# Designing a minibinder against ribosomal protein uS8

Target, small ribosomal subunit protein uS8: MSLSDPIADLLTRIRNAKSARHRFVVFRPSKVKLAVIKVLQENGFVGECLVNEEKREARLFLKYANGREPVLKGLKRMSSPSARQYVGYLEIPIVYGGMGVAIVSTSKGIRDGKAARRDRLGGELLCVVW

Starting minibinder: GLEEEEEILIEEIIKLKEEIVRLMKENAGNPDEENEEDIKILQQDVAVLEEDLAENILKRLKKELQQ

Backbone model:
């Protein structure tokens, strides 16, 4: 599927795999997608990500608790190509009292909201997850 | 590289197969439609990963033979 919003495509693929209770999701890797995934991994929402450069494919393993409960409960695309959303470091949302994570594209790379706020970095609010 | 990916694939396959066995044992004692569907989904996922593993192993062996 050819999309103008590659991040939205990634989030949709994760959402669909989660709903179908698959243990991994397949997607076409890019620097931005892999950076978002790294933030998800660092926050414990998802597992390993295997990249096949030759086929230009990646597999992201999903985490489940108690056999069926996905660790990553929800995802919401915030900024989009048709409607960019920029926030200052004080405007970064606190997701579910800190139980979830905002993901922000800053001048120093893609960060979760806590790290961006700590470093006083604003940027494009890519998505929120919980 | 190929060896690290192979190790990760093997570990993930083992985890899924252990989950399948657990669900089959639970389903034998108390049949449950949701467990049966989960077993099917997990079996599909294992098949895909085993195909990936086989491809990875073949690539590694071909490189070794060319040396």
């Amino acid at each position: 599927m050819s999309l103008s919003d590659p991040i939205a495509d990634l989030l949709t693929r994760i959402r669909n795999a989660k709903s179908a209770r698959h243990r991994f999701v397949v997607f076409r890797p890019s620097k931005v997608k892999l950076a978002v995934i790294k933030v998800l991994q660092e926050n414990g929402f998802v597992g390993e990500c295997l990249v096949n450069e030759e086929k230009r494919e990646a597999r992201l393993f999903l985490k489940y608790a108690n056999g069926r409960e996905p660790v990553l409960k929800g995802l919401k695309r915030m900024s989009s190509p048709s409607a960019r959303q920029y926030v200052g470091y004080l405007e970064i949302p606190i997701v579910y009292g800190g139980m979830g994570v905002a993901i922000v594209s800053t001048s120093k790379g893609i960060r979760d909201g806590k790290a961006a706020r700590r470093d006083r970095l604003g940027g494009e609010l890519l998505c929120v997850v919980w | 590289g190929l060896e690290e990916e192979e190790e990760i694939l093997i570990e993930e396959i083992i985890k899924l197969k252990e989950e399948i066995v657990r669900l089959m044992k639970e389903n034998a004692g108390n049949p449950d439609e949701e467990n049966e569907e989960d077993i099917k989904i997990l079996q599909q996922d294992v098949a895909v990963l085993e195909e990936d593993l086989a491809e990875n192993i073949l690539k590694r062996l071909k490189k070794e033979l060319q040396q």

All structures and outcomes here come from comparing computed predictions, not from measurement.

## E5A

Problem: How does E5A, in the binder's first helix, compare with the starting design?

Solution: It comes out ahead in the prediction and becomes the working design. Glutamate rests against target L50, whereas alanine only grazes it. The benefit may come from removing a charge beside a hydrophobic side chain.

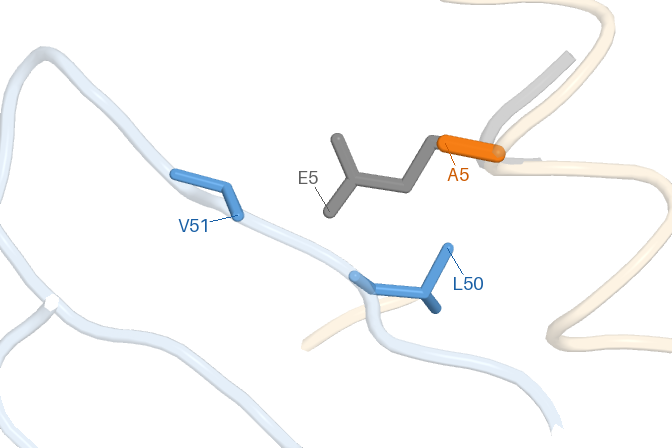
E5A with target L50 and V51, showing the old side chain in gray, the new one in orange and target residues in blue. Dashes in these pictures mark polar contacts in a single prediction; the text counts only contacts that most of the models share.

## I41T

Problem: What does I41T, in the binder's second helix, do?

Solution: The prediction is about level, so the working design stays. Isoleucine lies against target loop residues R21 and H22, while the smaller, more polar threonine reaches only H22. The packing against R21 appears dispensable.

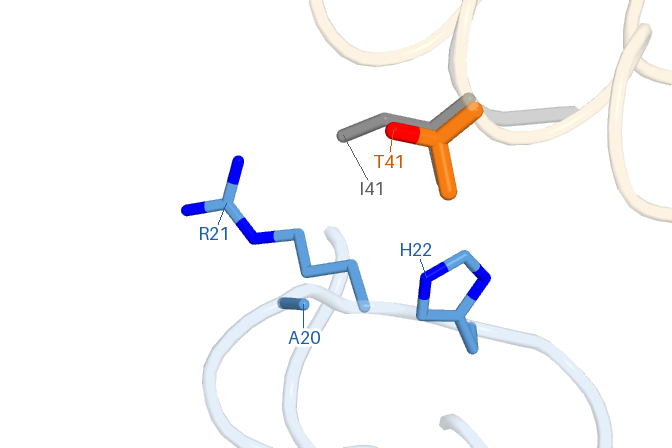
I41T beside target A20, R21 and H22.

## E11K + V48D + N56Q

Problem: How does the binder fare with E11K in its first helix and V48D + N56Q in its second?

Solution: There is a predicted gain, and all three replacements enter the working design. Like valine, binder D48 sits against target F24, but its carboxylate adds a salt bridge to target R59. Binder L49 and D52 now also lean on that arginine. Binder positions 11 and 56 have no stable contact before or after. V48D is thus a plausible contributor, though it is not tested alone.

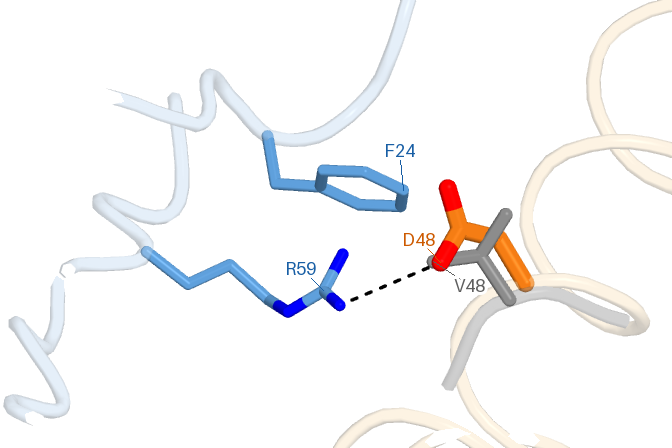
V48D with target F24 and R59.

## L9K + D48L + K59V

Problem: What follows from L9K in the binder's first helix and D48L + K59V in its second?

Solution: A large predicted loss follows, and the working design is kept. Binder L9 had covered target L50, while binder D48 and K59 formed salt bridges with target R59 and E54, respectively. The new design cannot be placed reliably on the target. Putting a charge on a hydrophobic contact while removing two charge pairs could explain this, but the effects cannot be separated.

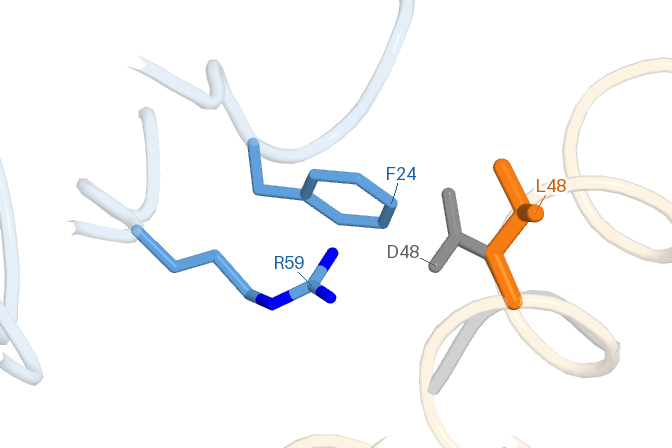
D48L laid onto the earlier design's pose, with target F24 and R59.

## E34K + D45L + E55D

Problem: E34K + D45L + E55D changes three acidic residues along the binder's second helix. What is the result?

Solution: The design falls far behind in the prediction and is dropped. Binder E34 had paired with target R21 and R68, and binder E55 with target K55. Binder D45 had hydrogen-bonded to target H22 and the backbone of R23. No dependable binding arrangement emerges afterward. Lysine may repel the arginines, leucine cannot make those hydrogen bonds, and aspartate has less reach than glutamate, so any of them could contribute.

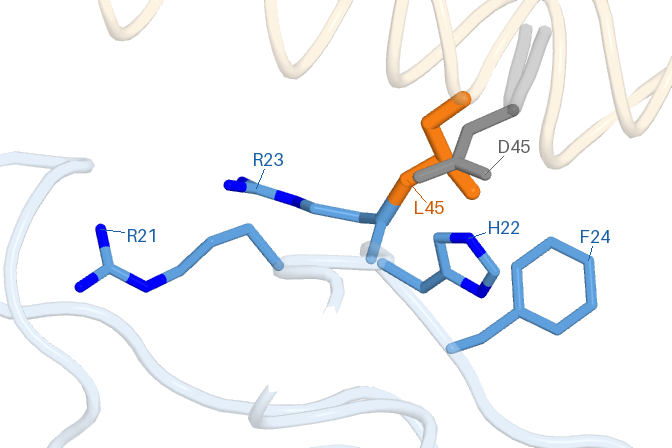
D45L with target R21, H22, R23 and F24.

## E34A + D48L + L49Y

Problem: How does E34A + D48L + L49Y, all in the binder's second helix, compare with the working design?

Solution: The predicted loss is large, and nothing is carried forward. Binder E34 and D48 had supplied salt bridges to target arginines, and binder L49 had nestled among target F24, R59 and F61. The new placement is too uncertain to read contacts from. Lost charge pairing and crowding by the bulkier tyrosine are both possible causes.

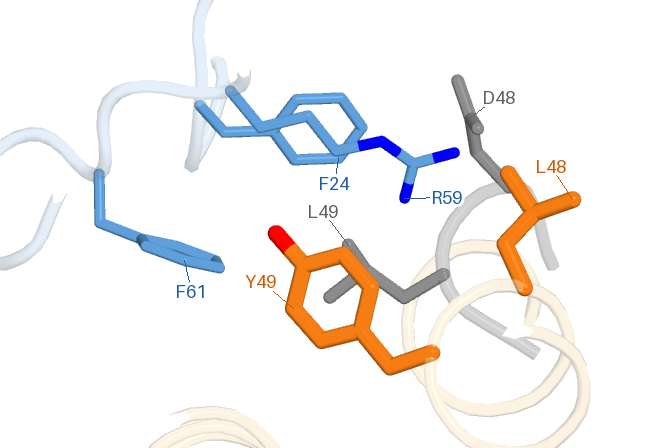
L49Y and D48L with target F24, R59 and F61.

## E12Y

Problem: What happens when E12Y puts an aromatic ring on the binder's first helix?

Solution: The prediction hardly moves, and the working design stands. Tyrosine keeps glutamate's contact with target F61, and also touches target E48 and hydrogen-bonds to its backbone. Elsewhere, binder E34 loses its salt bridge to target R21, which may offset the additions.

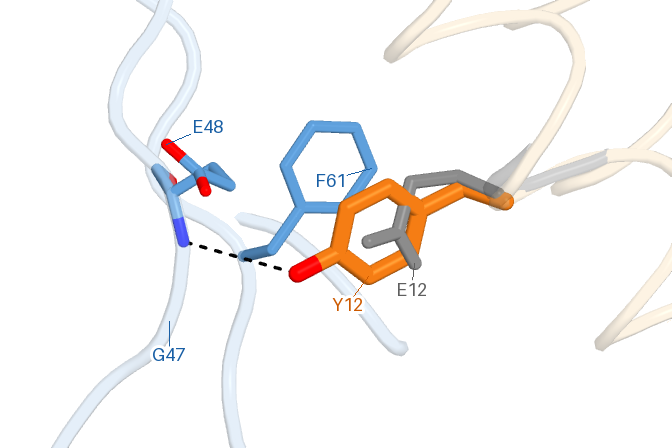
E12Y with target G47, E48 and F61.

## E12Y + N30A + D52E

Problem: What if E12Y comes with N30A in the binder's connecting loop and D52E in its second helix?

Solution: The result is a predicted tie, so none is adopted. Binder Y12 again adds contacts with target E48, and binder position 30 makes no lasting contact either way. The longer binder E52 retains aspartate's salt bridge to target R59 and also reaches target K55. Extra contacts do not necessarily make a better design.

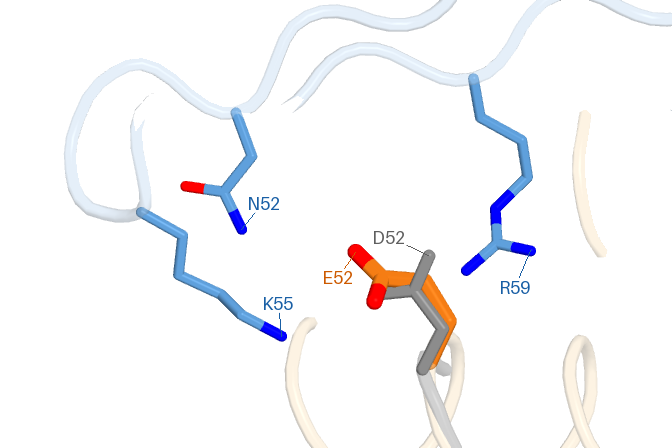
D52E with target N52, K55 and R59.

## I41T

Problem: How does I41T fare now that the working design includes E11K + V48D + N56Q?

Solution: Once more there is little predicted change, and isoleucine stays. Threonine holds the contact with target H22 and gives up the one with target R21, just as before.

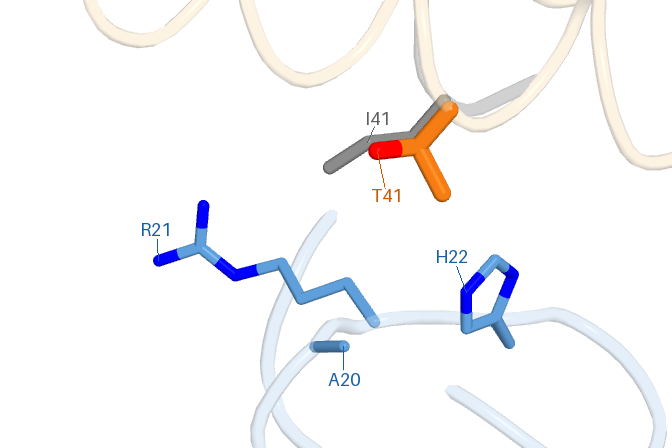
I41T next to target A20, R21 and H22.

## I8V

Problem: I8V trims one carbon from a side chain in the binder's first helix. What is the effect?

Solution: The design comes out roughly even in the prediction and is not kept. Valine meets target E48 and L50 as isoleucine does, suggesting that either branched hydrophobic residue suits this spot. The salt bridge from binder E34 to target R21 disappears without an evident net cost.

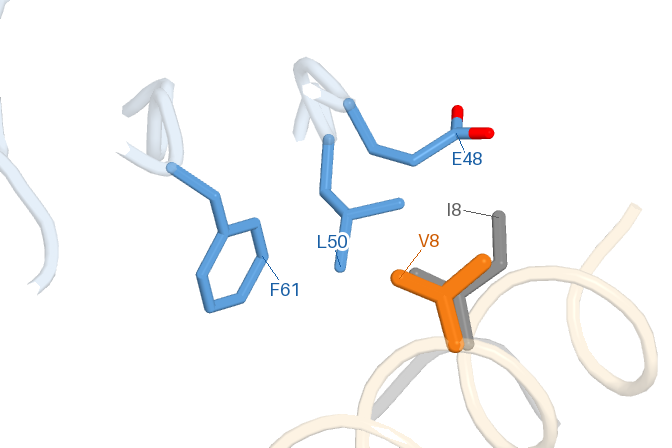
I8V with target E48, L50 and F61.

## E12H + I41T + D52L

Problem: Where does E12H + I41T + D52L, spanning both binder helices, leave the design?

Solution: It is about level in the prediction, leaving the working design unchanged. Binder H12 stays against target F61 and adds a hydrogen bond to target E48, while binder T41 touches only target H22. Binder L52 still lies against target R59 but cannot form a salt bridge, and binder L49 loses contact with that arginine. Meanwhile, binder K11 pairs with target E48, and binder E34 settles against target R21. These changes may cancel out.

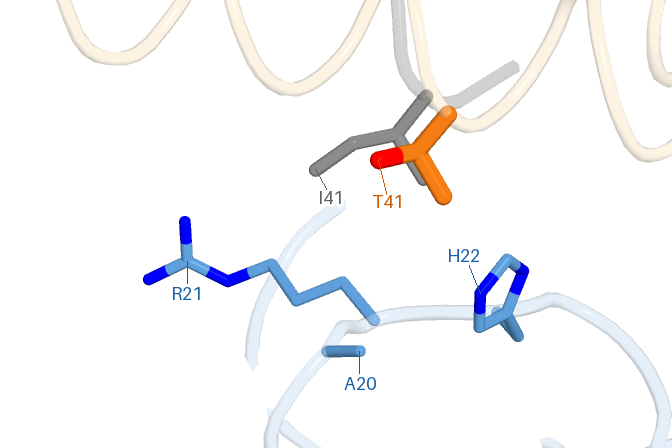
I41T near target A20, R21 and H22.

## E4R + L16T + I41T

Problem: What results from combining E4R + L16T, in the binder's first helix, with I41T?

Solution: This design comes out ahead in the prediction and becomes the working design. Binder E4 had no regular partner, but arginine forms a salt bridge with target E48. Binder T16 preserves leucine's contact with target R23, and binder T41 keeps target H22 while releasing R21. Binder A5 and I8 gain packing against target L50 and F61, respectively. Since I41T alone changes little, the new charge pair is an appealing explanation, though it is not isolated from the other replacements.

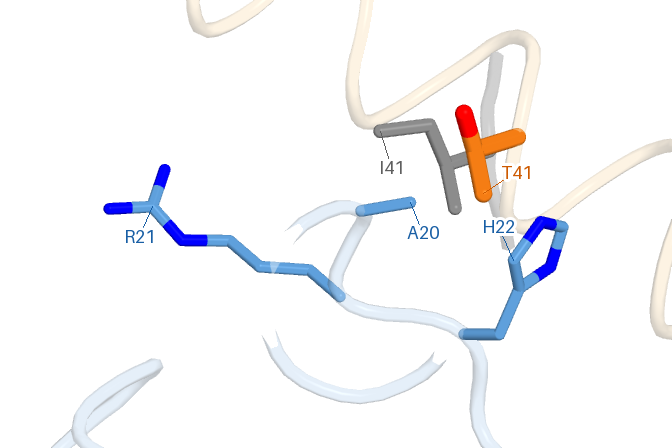
I41T with target A20, R21 and H22.

## E12P + D45E + Q56Y

Problem: How does the binder respond to E12P in its first helix and D45E + Q56Y in its second?

Solution: It suffers a large predicted loss, and the replacements are discarded. Binder P12 still touches target F61, binder E45 keeps aspartate's partners, and binder Y56 trades a glancing contact with target N52 for packing against target L50. However, binder A5, D38 and T41 lose their links to target L50, R21 and H22, respectively. Proline may distort the helix, and the longer glutamate may shift the binder.

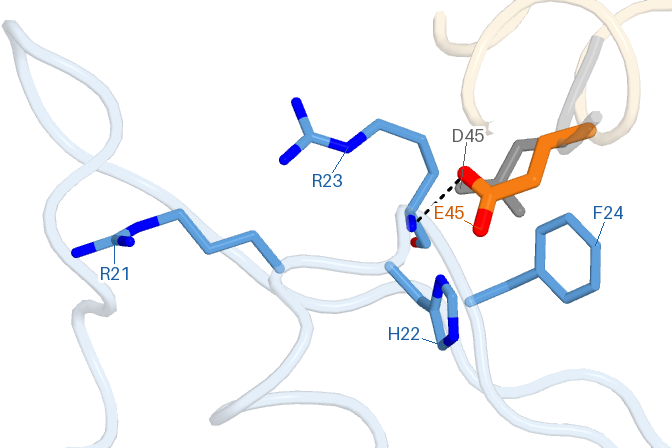
D45E with target R21, H22, R23 and F24.

## E3T + N35T + D48A

Problem: What comes of E3T near the binder's N-terminus together with N35T + D48A in its second helix?

Solution: There is no clear predicted difference, so the working design remains. Binder position 3 has no stable contact either way. Binder T35 loses asparagine's hydrogen bond to target R68, and binder A48 merely brushes target F24 and R59, without the salt bridge. A new bridge from binder E26 to target R68 may compensate. In this setting, binder D48 is not essential.

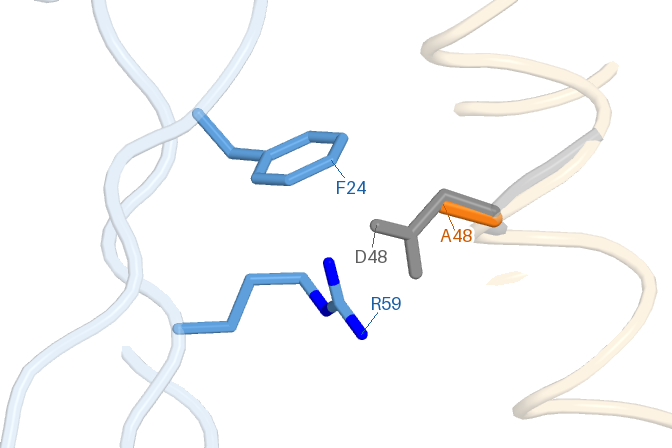
D48A with target F24 and R59.

## D45E

Problem: What does D45E, in the binder's second helix, do by itself?

Solution: It puts the design far behind in the prediction, and aspartate is retained. Both side chains lie against target H22 and F24 and hydrogen-bond to H22 and the R23 backbone. Only the distant contact of binder A5 with target L50 is lost, so the contacts do not explain the size of the effect. Perhaps the extra methylene allows the same bonds only with a strained fit.

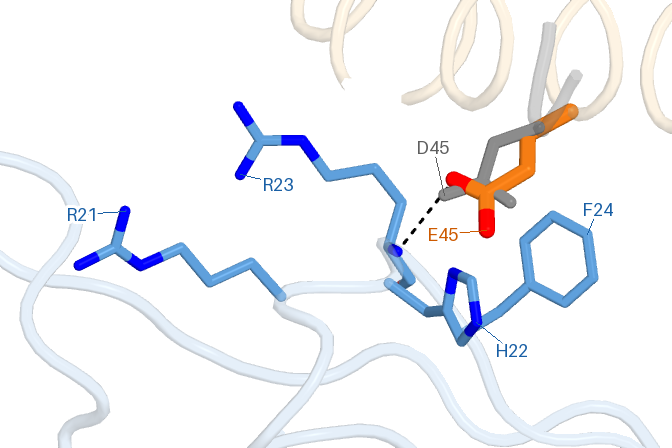
D45E beside target R21, H22, R23 and F24.

## L49F + D52T + Q56K

Problem: How does L49F + D52T + Q56K, on successive turns of the binder's second helix, fare?

Solution: The outcome is a predicted loss, and the working design holds. Binder F49 keeps target F24 and F61 but exchanges target R59 for R23, which binder T16 no longer touches. Binder T52 offers target R59 a hydrogen bond in place of a salt bridge, and binder K56 loses glutamine's faint contact with target N52. A looser hold on R59 or the ring's bulk may be responsible.

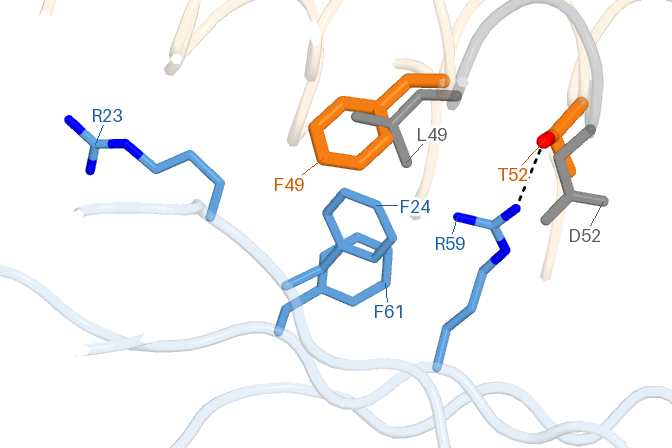
L49F and D52T with target R23, F24, R59 and F61.

## K25A + N27D + D32S

Problem: What is the effect of K25A + N27D, late in the binder's first helix, with D32S in the following loop?

Solution: The prediction is essentially unchanged, and none is carried forward. These positions make no persistent contact with the target before or after, which probably explains their tolerance.

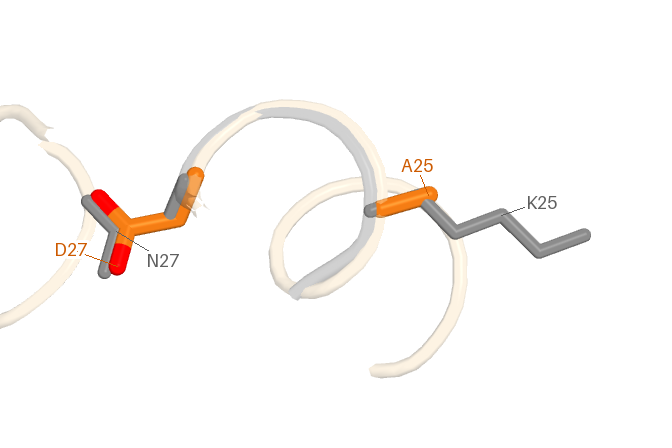
K25A and N27D, with no target residue near enough to draw.

## D45Y

Problem: How does D45Y, in the binder's second helix, compare with the working design?

Solution: It brings a large predicted loss and is set aside. Aspartate had fitted against target H22 and F24, hydrogen-bonding to H22 and the R23 backbone. With tyrosine, the binder finds no trustworthy position. The ring is probably too large for this site and cannot reproduce the carboxylate's bonds.

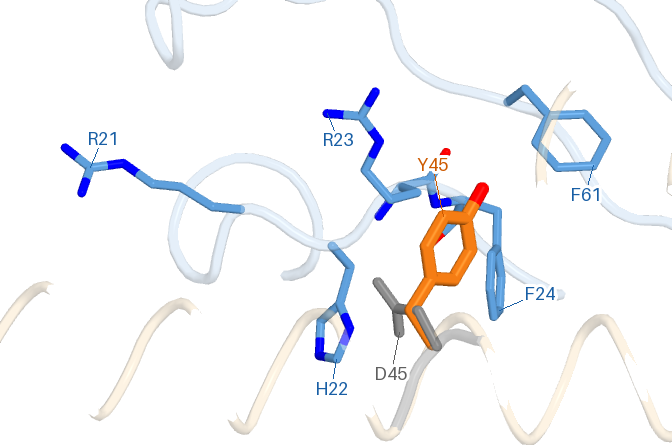
D45Y laid onto the earlier design's pose, with target R21, H22, R23, F24 and F61.

## E4R + E5A + E11K + L16T + I41T + V48D + N56Q

The best design overall carries these seven replacements and comes out far ahead of the start, with a confidently predicted interface.

Final sequence: GLERAEEILIKEIIKTKEEIVRLMKENAGNPDEENEEDIKTLQQDVADLEEDLAEQILKRLKKELQQ

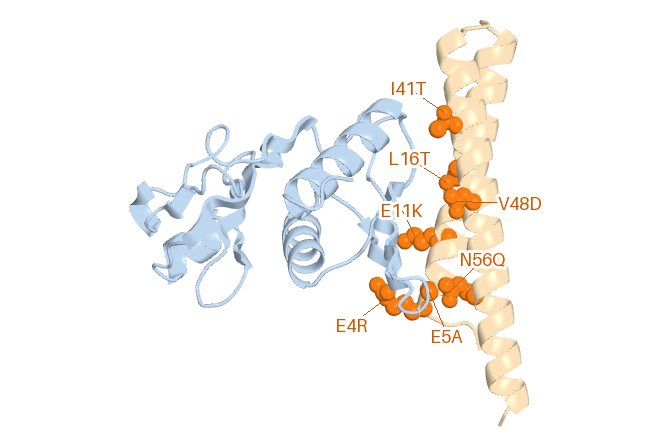
The final complex, with the target in pale blue, the binder in pale orange and side chains that differ from the start as orange spheres.

The predictions most clearly favor aspartate at binder position 45, bonded to target H22 and the R23 backbone. Around it, they favor an acidic second helix: binder E34 and D38 toward the patch formed by target R21 and R68, binder D48 and D52 toward target R59, and binder E55 toward target K55. Some of these bridges can be lost at little predicted cost.

The preferred design covers target F24, L50 and F61 with aliphatic side chains at binder positions 5, 8, 9 and 49, and faces target E48 with binder R4. Binder position 8 tolerates valine, 12 tyrosine or histidine, and 41 threonine.

Above all, the predictions argue against replacing binder D45, even with glutamate. Aromatic residues at binder position 49, lysine at 9, proline at 12 and removal of several salt bridges at once also look unfavorable, although that evidence comes only from combined replacements.